# Fitting a nanobody to the omega subunit of Aerococcus RNA polymerase

How can one binder cover greasy side chains, satisfy exposed backbone and accommodate both signs of charge? The target, DNA-directed RNA polymerase subunit omega from Aerococcus, poses this problem at a site where helices meet a short strand flanked by acidic residues. All structures and binding effects here come from calculation rather than experiment.

Target sequence: MIIYPSIDRLLEKVNSKYSLCSVSAKRAHDLQVNRNPMLNEYRSPKYVGQALEEITSNDLVIDPESLR

Starting nanobody (VHH): QVQLQESGGGLVQAGGSLRLSCAASGNISRIDLTGWYRQAPGKERELVASIRSSGRITYADSVKGRFTISRDNAKNTVYLQMNSLKPEDTAVYYCAAPTRLRLVGDPDLLLYRNYWGQGTQVTVSS

Modelled complex:
């Protein structure tokens, strides 16, 4: 099993694995439907990976208060 | 569309002070969370300080006690007072004015998209 280093860093910034998975999946769908990227270029060819890149860059931010 | 204008950067000696300003204009109604980020060469942008409309403030550990964020709601301007500057504070400083991003299926999840200014360079000489 290969774990991206960036995913481990994202889990450090987010208190809940569920919230990170939920956020990235929902943003991936938003990217696919609305074609509204936040970055000029993405390393990942997959929408979920692109959503994670947006979180890592601080372009997409999860409000800590929503992580109850 | 939000437009952000940072100012106040420059060259300063270690131990000195600078005050950054970020004036927001355009479609800025109801901005709740505002913050300052910085990006040193070869590094990602990192959060420096943020302030909510409620007045709640967050600082990065590396700047606590040295930097102070404040807001003038009448002017739609956020300030970052930087004291006791160190060479490691050298970076381009960006303000961010996030816009609420609503995604289907999770009404309790608060997401937002940062919009960035063009940045202002802060250089701290040793």

Residues are numbered sequentially along each chain, without an antibody numbering scheme. The binder's CDR3 loop runs beside the target's strand, while CDR2 reaches target Asp63 and Glu65. Each variant is built from and compared with the working design, the best so far.

## CDR3 along the target's strand

The first variant combines p.Val104Pro and p.Leu110Ile. Binder Val104 grazes target Lys26, and Leu110 lies against target Asp63 and Ser66, hydrogen-bonding to both through its backbone. Predicted affinity is higher, and this becomes the working design. Both positions keep their contacts, and binder Tyr112 gains a hydrogen bond to Asp63. Proline may stiffen the loop, though neither edit can be credited separately.

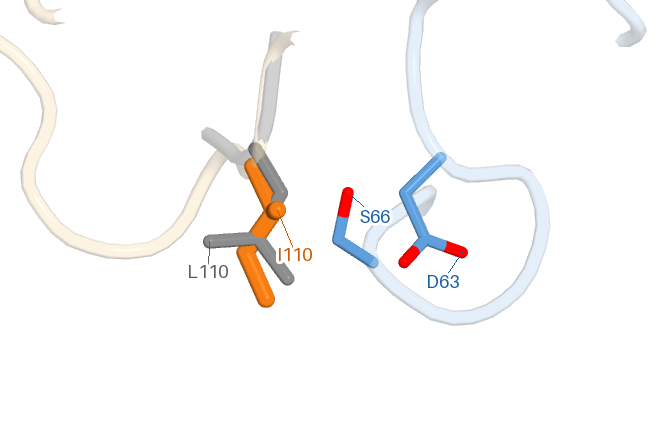
Edit p.Leu110Ile beside target Asp63 and Ser66, with the old side chain gray, the new one orange and target residues blue. Only one of the repeated predictions is pictured each time, with dashes for its possible hydrogen bonds; the description keeps to bonds found in a majority of the models.

Next come p.Leu101Thr and p.Tyr112Phe. Binder Leu101 brushes target Met38 and Leu60, while Tyr112 pairs its backbone with target Val61 and both touches and hydrogen-bonds to Asp63. The variant is predicted to bind far worse. Thr101 loses touch with the target. Phe112 keeps the backbone pairing but lacks the hydroxyl for bonding to Asp63, a plausible part of the loss.

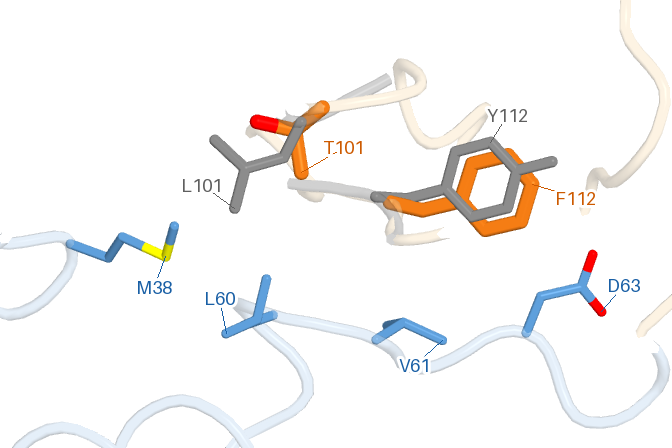
Edits p.Tyr112Phe and p.Leu101Thr with target Met38, Leu60, Val61 and Asp63.

With p.Pro104Ile and p.Asn114Asp, the binder changes a proline that skims target Lys26 and an asparagine bonded to the backbones of target Asn58 and Asp59. The pair is predicted to be severely damaging. No reliable complex emerges, so contacts cannot explain this, but aspartate gives up the amide's hydrogen-bond donor and could repel Asp59.

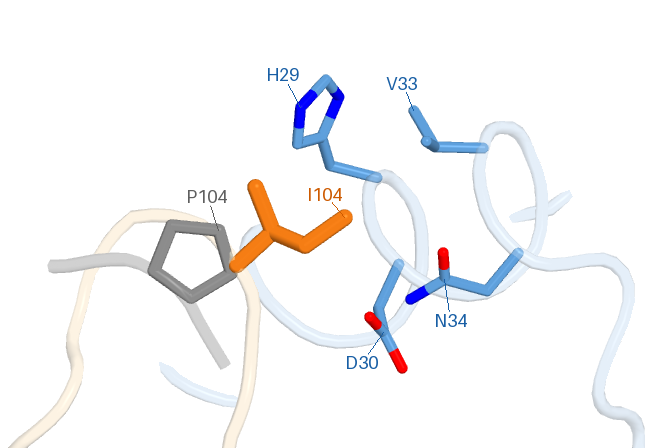
Edit p.Pro104Ile with target His29, Asp30, Val33 and Asn34.

Edits p.Tyr112Ala and p.Arg113Asn shorten the binder's tyrosine at target Val61 and Asp63 and its arginine resting on target Met38. Predicted affinity is much lower. The binder's placement is again uncertain, perhaps because the smaller side chains leave too little surface against the target.

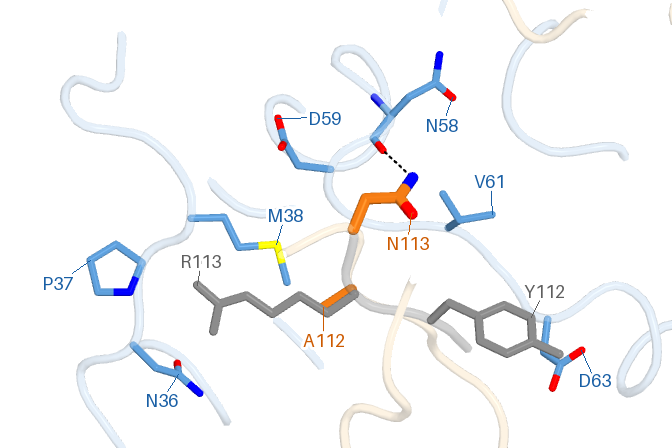
Edits p.Arg113Asn and p.Tyr112Ala near target Met38, Val61 and Asp63.

Another variant joins p.Arg30Ser, at a CDR1 position with no lasting target contact, to p.Ile110Thr, at the isoleucine against target Asp63 and Ser66. It is predicted to bind better, and both edits enter the working design. Ser30 stays out of contact. Thr110 retains its backbone bonds but no longer presses against Ser66. Binder Leu109 now reaches target Ser19 and Ser66, and the Gly105 backbone bonds to target Lys26. A smaller residue at 110 may let the loop settle.

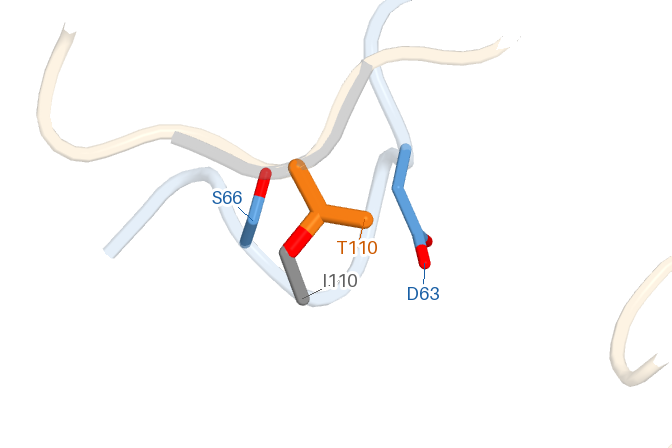
Edit p.Ile110Thr beside target Asp63 and Ser66.

## Between the helix and the strand

Binder Pro98 makes no consistent contact, whereas Gly105 has that backbone bond to target Lys26. Together, p.Pro98Leu and p.Gly105Glu are predicted to be strongly damaging. The binder moves on the target, Glu105 only grazes target His29, and binder Tyr37 leaves target Asn58. Leu98 touches nothing on the target, but losing proline could reshape the base of CDR3.

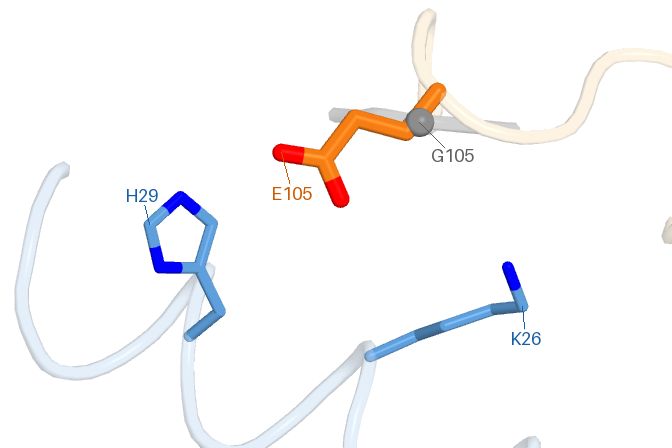
Edit p.Gly105Glu with target Lys26 and His29.

Edits p.Pro107Tyr and p.Tyr112Glu replace the binder's proline against target Lys26 and its tyrosine bonded to target Asp63. This variant is expected to bind much worse. Tyr107 finds no partner, and Glu112 puts a negative charge beside Asp63. Repulsion and lost loop contacts probably both contribute.

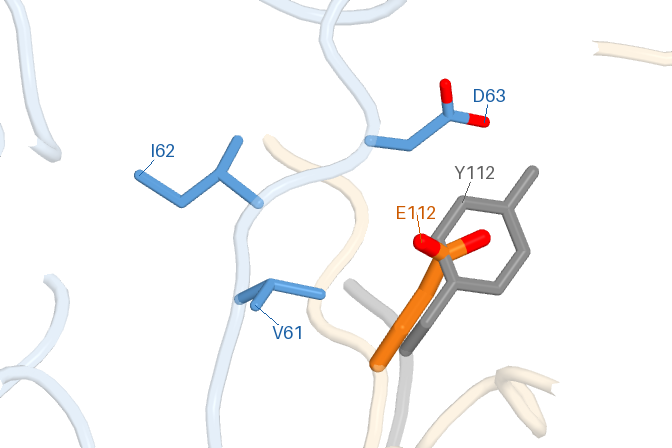
Edit p.Tyr112Glu with target Val61, Ile62 and Asp63.

The pair p.Gly105Ala and p.Asn114Arg alters the binder's backbone link to target Lys26 and its bonding to target Asn58 and Asp59. Predicted affinity falls steeply. Arg114 preserves those bonds and adds contact with target Asp59 and Val61, yet Ala105 disengages and binder Tyr37 parts from Asn58. The bulkier arginine may disturb the surrounding fit.

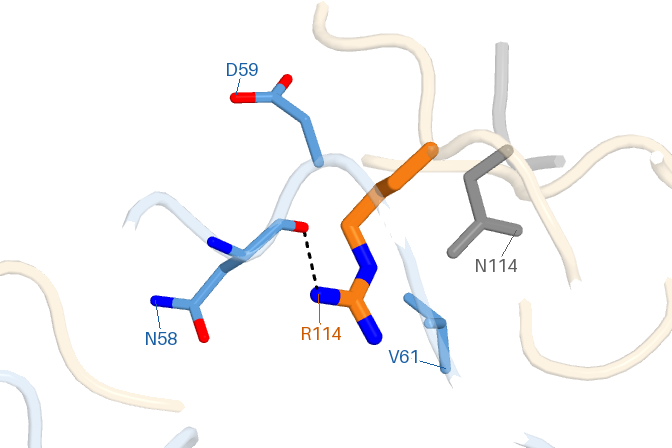
Edit p.Asn114Arg with target Asn58, Asp59 and Val61.

Binder Leu111 nestles against target Val23 and Ile62, and Arg113 against target Met38. With p.Leu111Ile and p.Arg113Asn, the design is predicted to bind worse. Both replacements keep those partners, and Ile111 adds target Leu60, but binder Leu109 loses target Ser19 and Ser66. Isoleucine's branching may nudge the loop. Since Asn113 allows a defined complex here, Ala112 looks the likelier cause of the earlier uncertain placement.

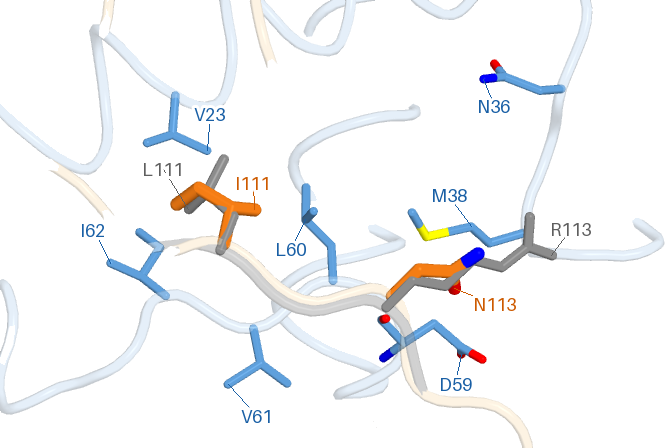
Edits p.Leu111Ile and p.Arg113Asn with target Val23, Met38, Leu60 and Ile62.

Now p.Gly105Glu returns, alongside p.Leu109Val. Binder Gly105 bonds to target Lys26, and Leu109 touches target Ser19, Ile62 and Ser66. The combination is predicted to be advantageous and becomes the working design. Glu105 lies against target Lys26 and His29, while binder Asp106 takes over the backbone bond. Val109 keeps Ile62 and Ser66, and binder Leu111 reaches target Leu60. An acidic residue plausibly suits this basic patch, which casts suspicion on Leu98 in the earlier pairing.

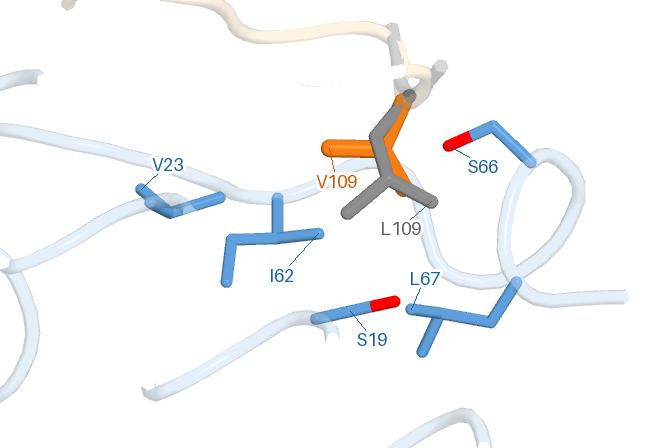
Edit p.Leu109Val with target Ser19, Val23, Ile62, Ser66 and Leu67.

In this design, binder Pro104 meets target Asp30, and Val109 sits against target Ile62 and Ser66. Introducing p.Pro104Lys and p.Val109Gln gives a much lower predicted affinity. Neither new residue holds a contact, although binder Asp106 forms a salt bridge with target Lys26. Long, flexible polar side chains seem poor substitutes for these compact ones.

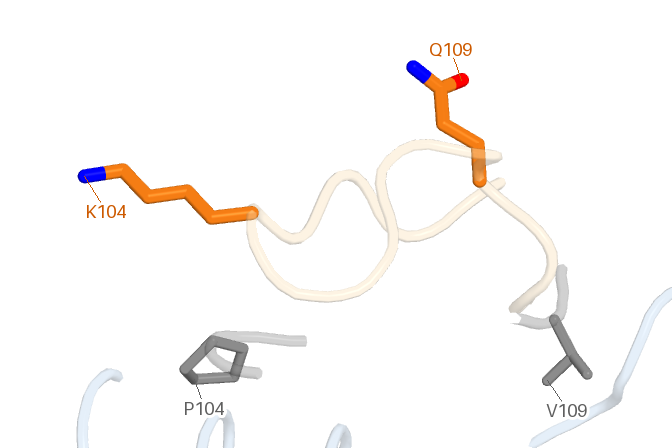
Edits p.Val109Gln and p.Pro104Lys, with the old binder laid onto the new pose and no target residue near enough to draw.

## The acidic patch and its neighbors

Edits p.Arg56Lys and p.Tyr112Trp change the binder's CDR2 salt bridge to target Glu65 and its tyrosine at target Asp63. They are predicted to be highly damaging. Lys56 loses the bridge, Trp112 lies against target Val61, Ile62 and Pro64, and the repositioned binder loses Arg52's bridge to Asp63. The larger ring may force this rearrangement.

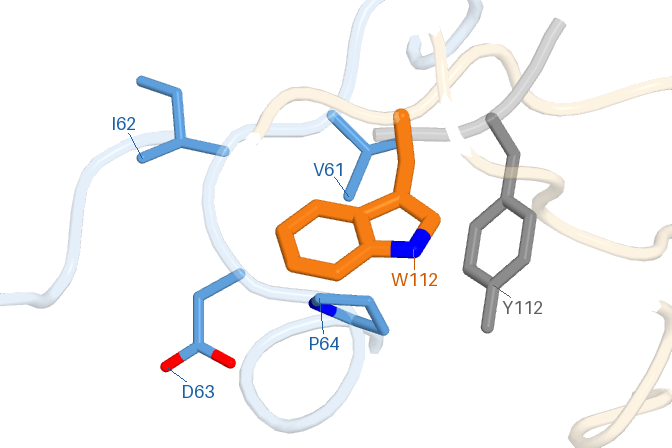
Edit p.Tyr112Trp with target Val61, Ile62, Asp63 and Pro64.

Binder Arg52 bridges target Asp63 and Glu65, while Leu111 contacts target Val23, Leu60 and Ile62. A variant carrying p.Arg52Lys and p.Leu111Asp is predicted to bind far worse. No dependable arrangement is found. Burying a carboxylate among hydrocarbon side chains would be costly, though lysine may share the blame.

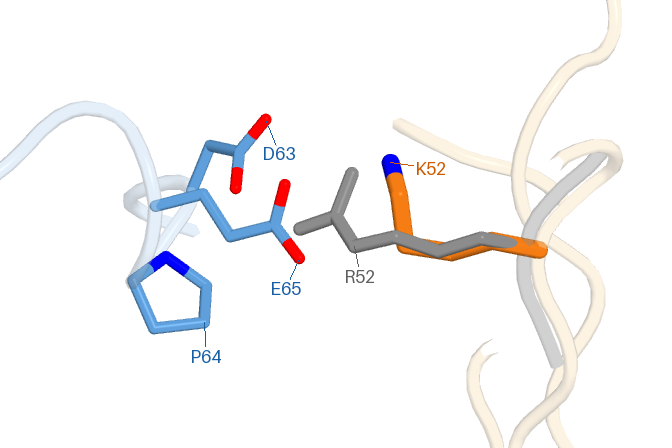
Edit p.Arg52Lys, laid onto the earlier design's pose, with target Asp63, Pro64 and Glu65.

The binder's contacts with target Asp30 and Asp63 change through p.Pro104Ile and p.Tyr112His, respectively. Computed affinity drops sharply. Ile104 touches target Lys26 instead, and His112 stays against Asp63 without hydrogen-bonding to it. Binder Pro107 and Val109 also lose hydrophobic contacts, suggesting a loosened loop.

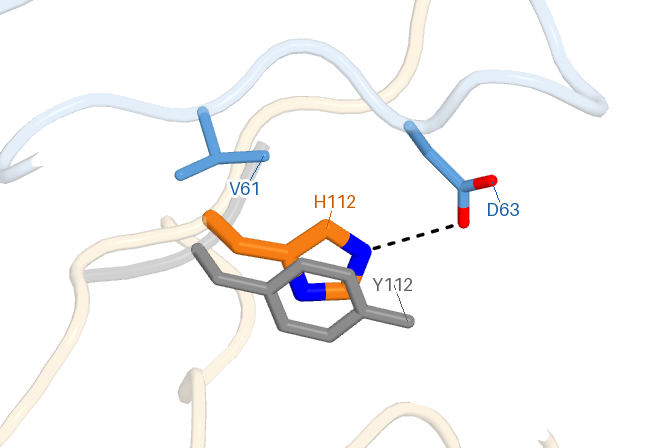
Edit p.Tyr112His with target Val61 and Asp63.

## The rim of the CDR3 loop

Edits p.Leu101Ile and p.Asp108Glu affect binder residues that only skim the target, Leu101 at Met38 and Leu60, and Asp108 at Ser66. They are predicted to be tolerated, with essentially no change, and are not carried forward. The same light contacts persist, as might be expected of conservative swaps at the edge.

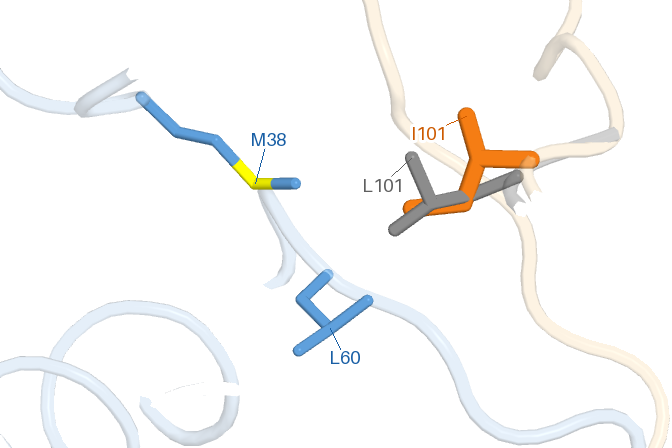
Edit p.Leu101Ile with target Met38 and Leu60.

With p.Pro104Thr and p.Asp108Asn, the binder exchanges its proline at target Asp30 and its aspartate grazing target Ser66. Predicted affinity is lower. Asn108 still brushes Ser66, but Thr104 disengages, and binder Glu105 and Asp106 lose their hold on target Lys26. This fits the idea that proline organizes its neighbors, although the lost charge may also matter.

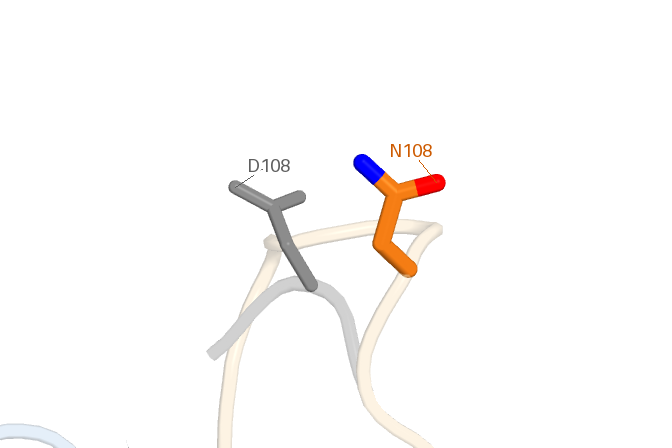
Edit p.Asp108Asn, with the old binder laid onto the new pose and no target residue near enough to draw.

Binder Leu103 covers target Lys26, Arg27 and Asp30, and Thr110 bonds through its backbone to target Asp63 and Ser66. The variant with p.Leu103Asp and p.Thr110His is predicted to bind much worse. Both positions lose contact, and binder residues 104 to 106 lose interactions with the helix. Aspartate probably cannot replace leucine's nonpolar surface, and histidine's ring may fit poorly.

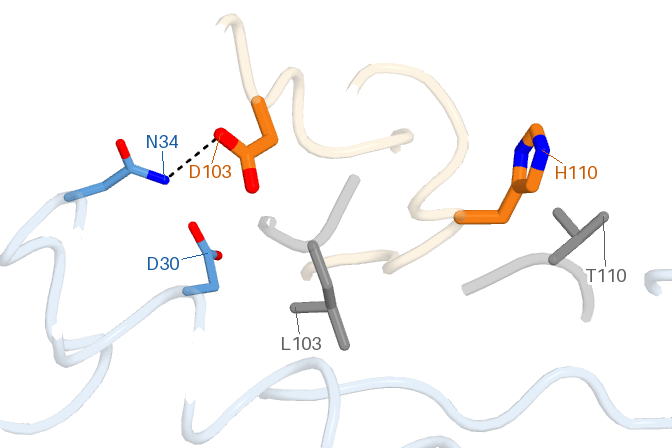
Edits p.Thr110His and p.Leu103Asp, with the old binder laid onto the new pose near target Asp30 and Asn34.

## CDR2 and the target's carboxylates

Here p.Arg52Lys accompanies p.Pro104Leu, replacing the binder's bridge to target Asp63 and Glu65 and its proline at target Asp30. The predicted damage is large. Lys52 reaches only Asp63, perhaps because it lacks arginine's broad charged head. Leu104 retains Asp30, but binder Leu103 loses target Lys26 and Arg27, which new bonds from Asp106 apparently cannot offset.

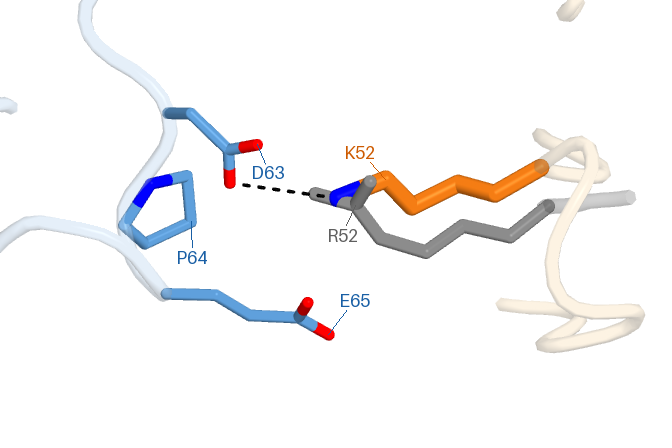
Edit p.Arg52Lys with target Asp63, Pro64 and Glu65.

Edits p.Arg52Asn and p.Leu101Ile alter that same bridging arginine and the binder leucine brushing target Met38 and Leu60. This variant is predicted to bind worse. Asn52 offers only a hydrogen bond to target Glu65, and binder Tyr112 loses its bond to target Asp63. Ile101 keeps its light contacts and was tolerated before, so the missing arginine is the likelier cause.

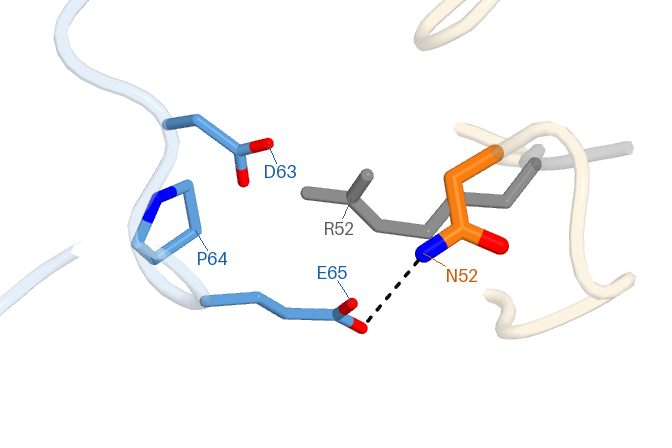
Edit p.Arg52Asn with target Asp63, Pro64 and Glu65.

## What the site favors

The best design carries p.Arg30Ser, p.Val104Pro, p.Gly105Glu, p.Leu109Val and p.Leu110Thr. Its interface is modelled with confidence, and it is predicted to bind far better than the starting nanobody.

Final sequence: QVQLQESGGGLVQAGGSLRLSCAASGNISSIDLTGWYRQAPGKERELVASIRSSGRITYADSVKGRFTISRDNAKNTVYLQMNSLKPEDTAVYYCAAPTRLRLPEDPDVTLYRNYWGQGTQVTVSS

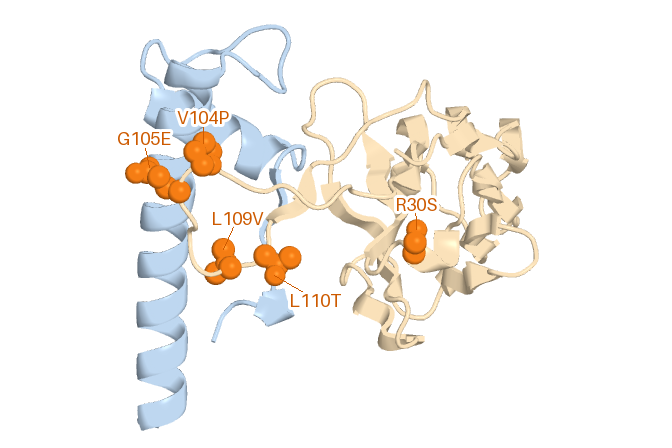
The final complex, with the target pale blue, the binder pale orange and side chains that differ from the start as orange spheres.

Because edits came in pairs, individual preferences remain inferences. The predictions favor backbone pairing of binder Thr110, Tyr112 and Asn114 with target Asp63, Val61 and Asp59, respectively. Tyrosine at 112 also supplies a hydroxyl for Asp63, while binder Arg52 and Arg56 provide positive charge for the acidic patch.

Binder Val109 and Leu111 offer aliphatic surface to target Ile62, with Leu111 also covering Val23 and Leu60. Along the helix, the predictions favor a nonpolar Leu103, a rigid Pro104 and an acidic Glu105 by target Lys26 and His29. Binder Arg113 rests on target Met38, and framework Tyr37, Arg45 and Trp116 hold target Asn58.

Conservative changes appear acceptable at binder positions 101 and 108. The predictions argue against acidic residues at 103, 111, 112 or 114, against replacing Tyr112 or the CDR2 arginines, and against removing the prolines that seem to shape CDR3.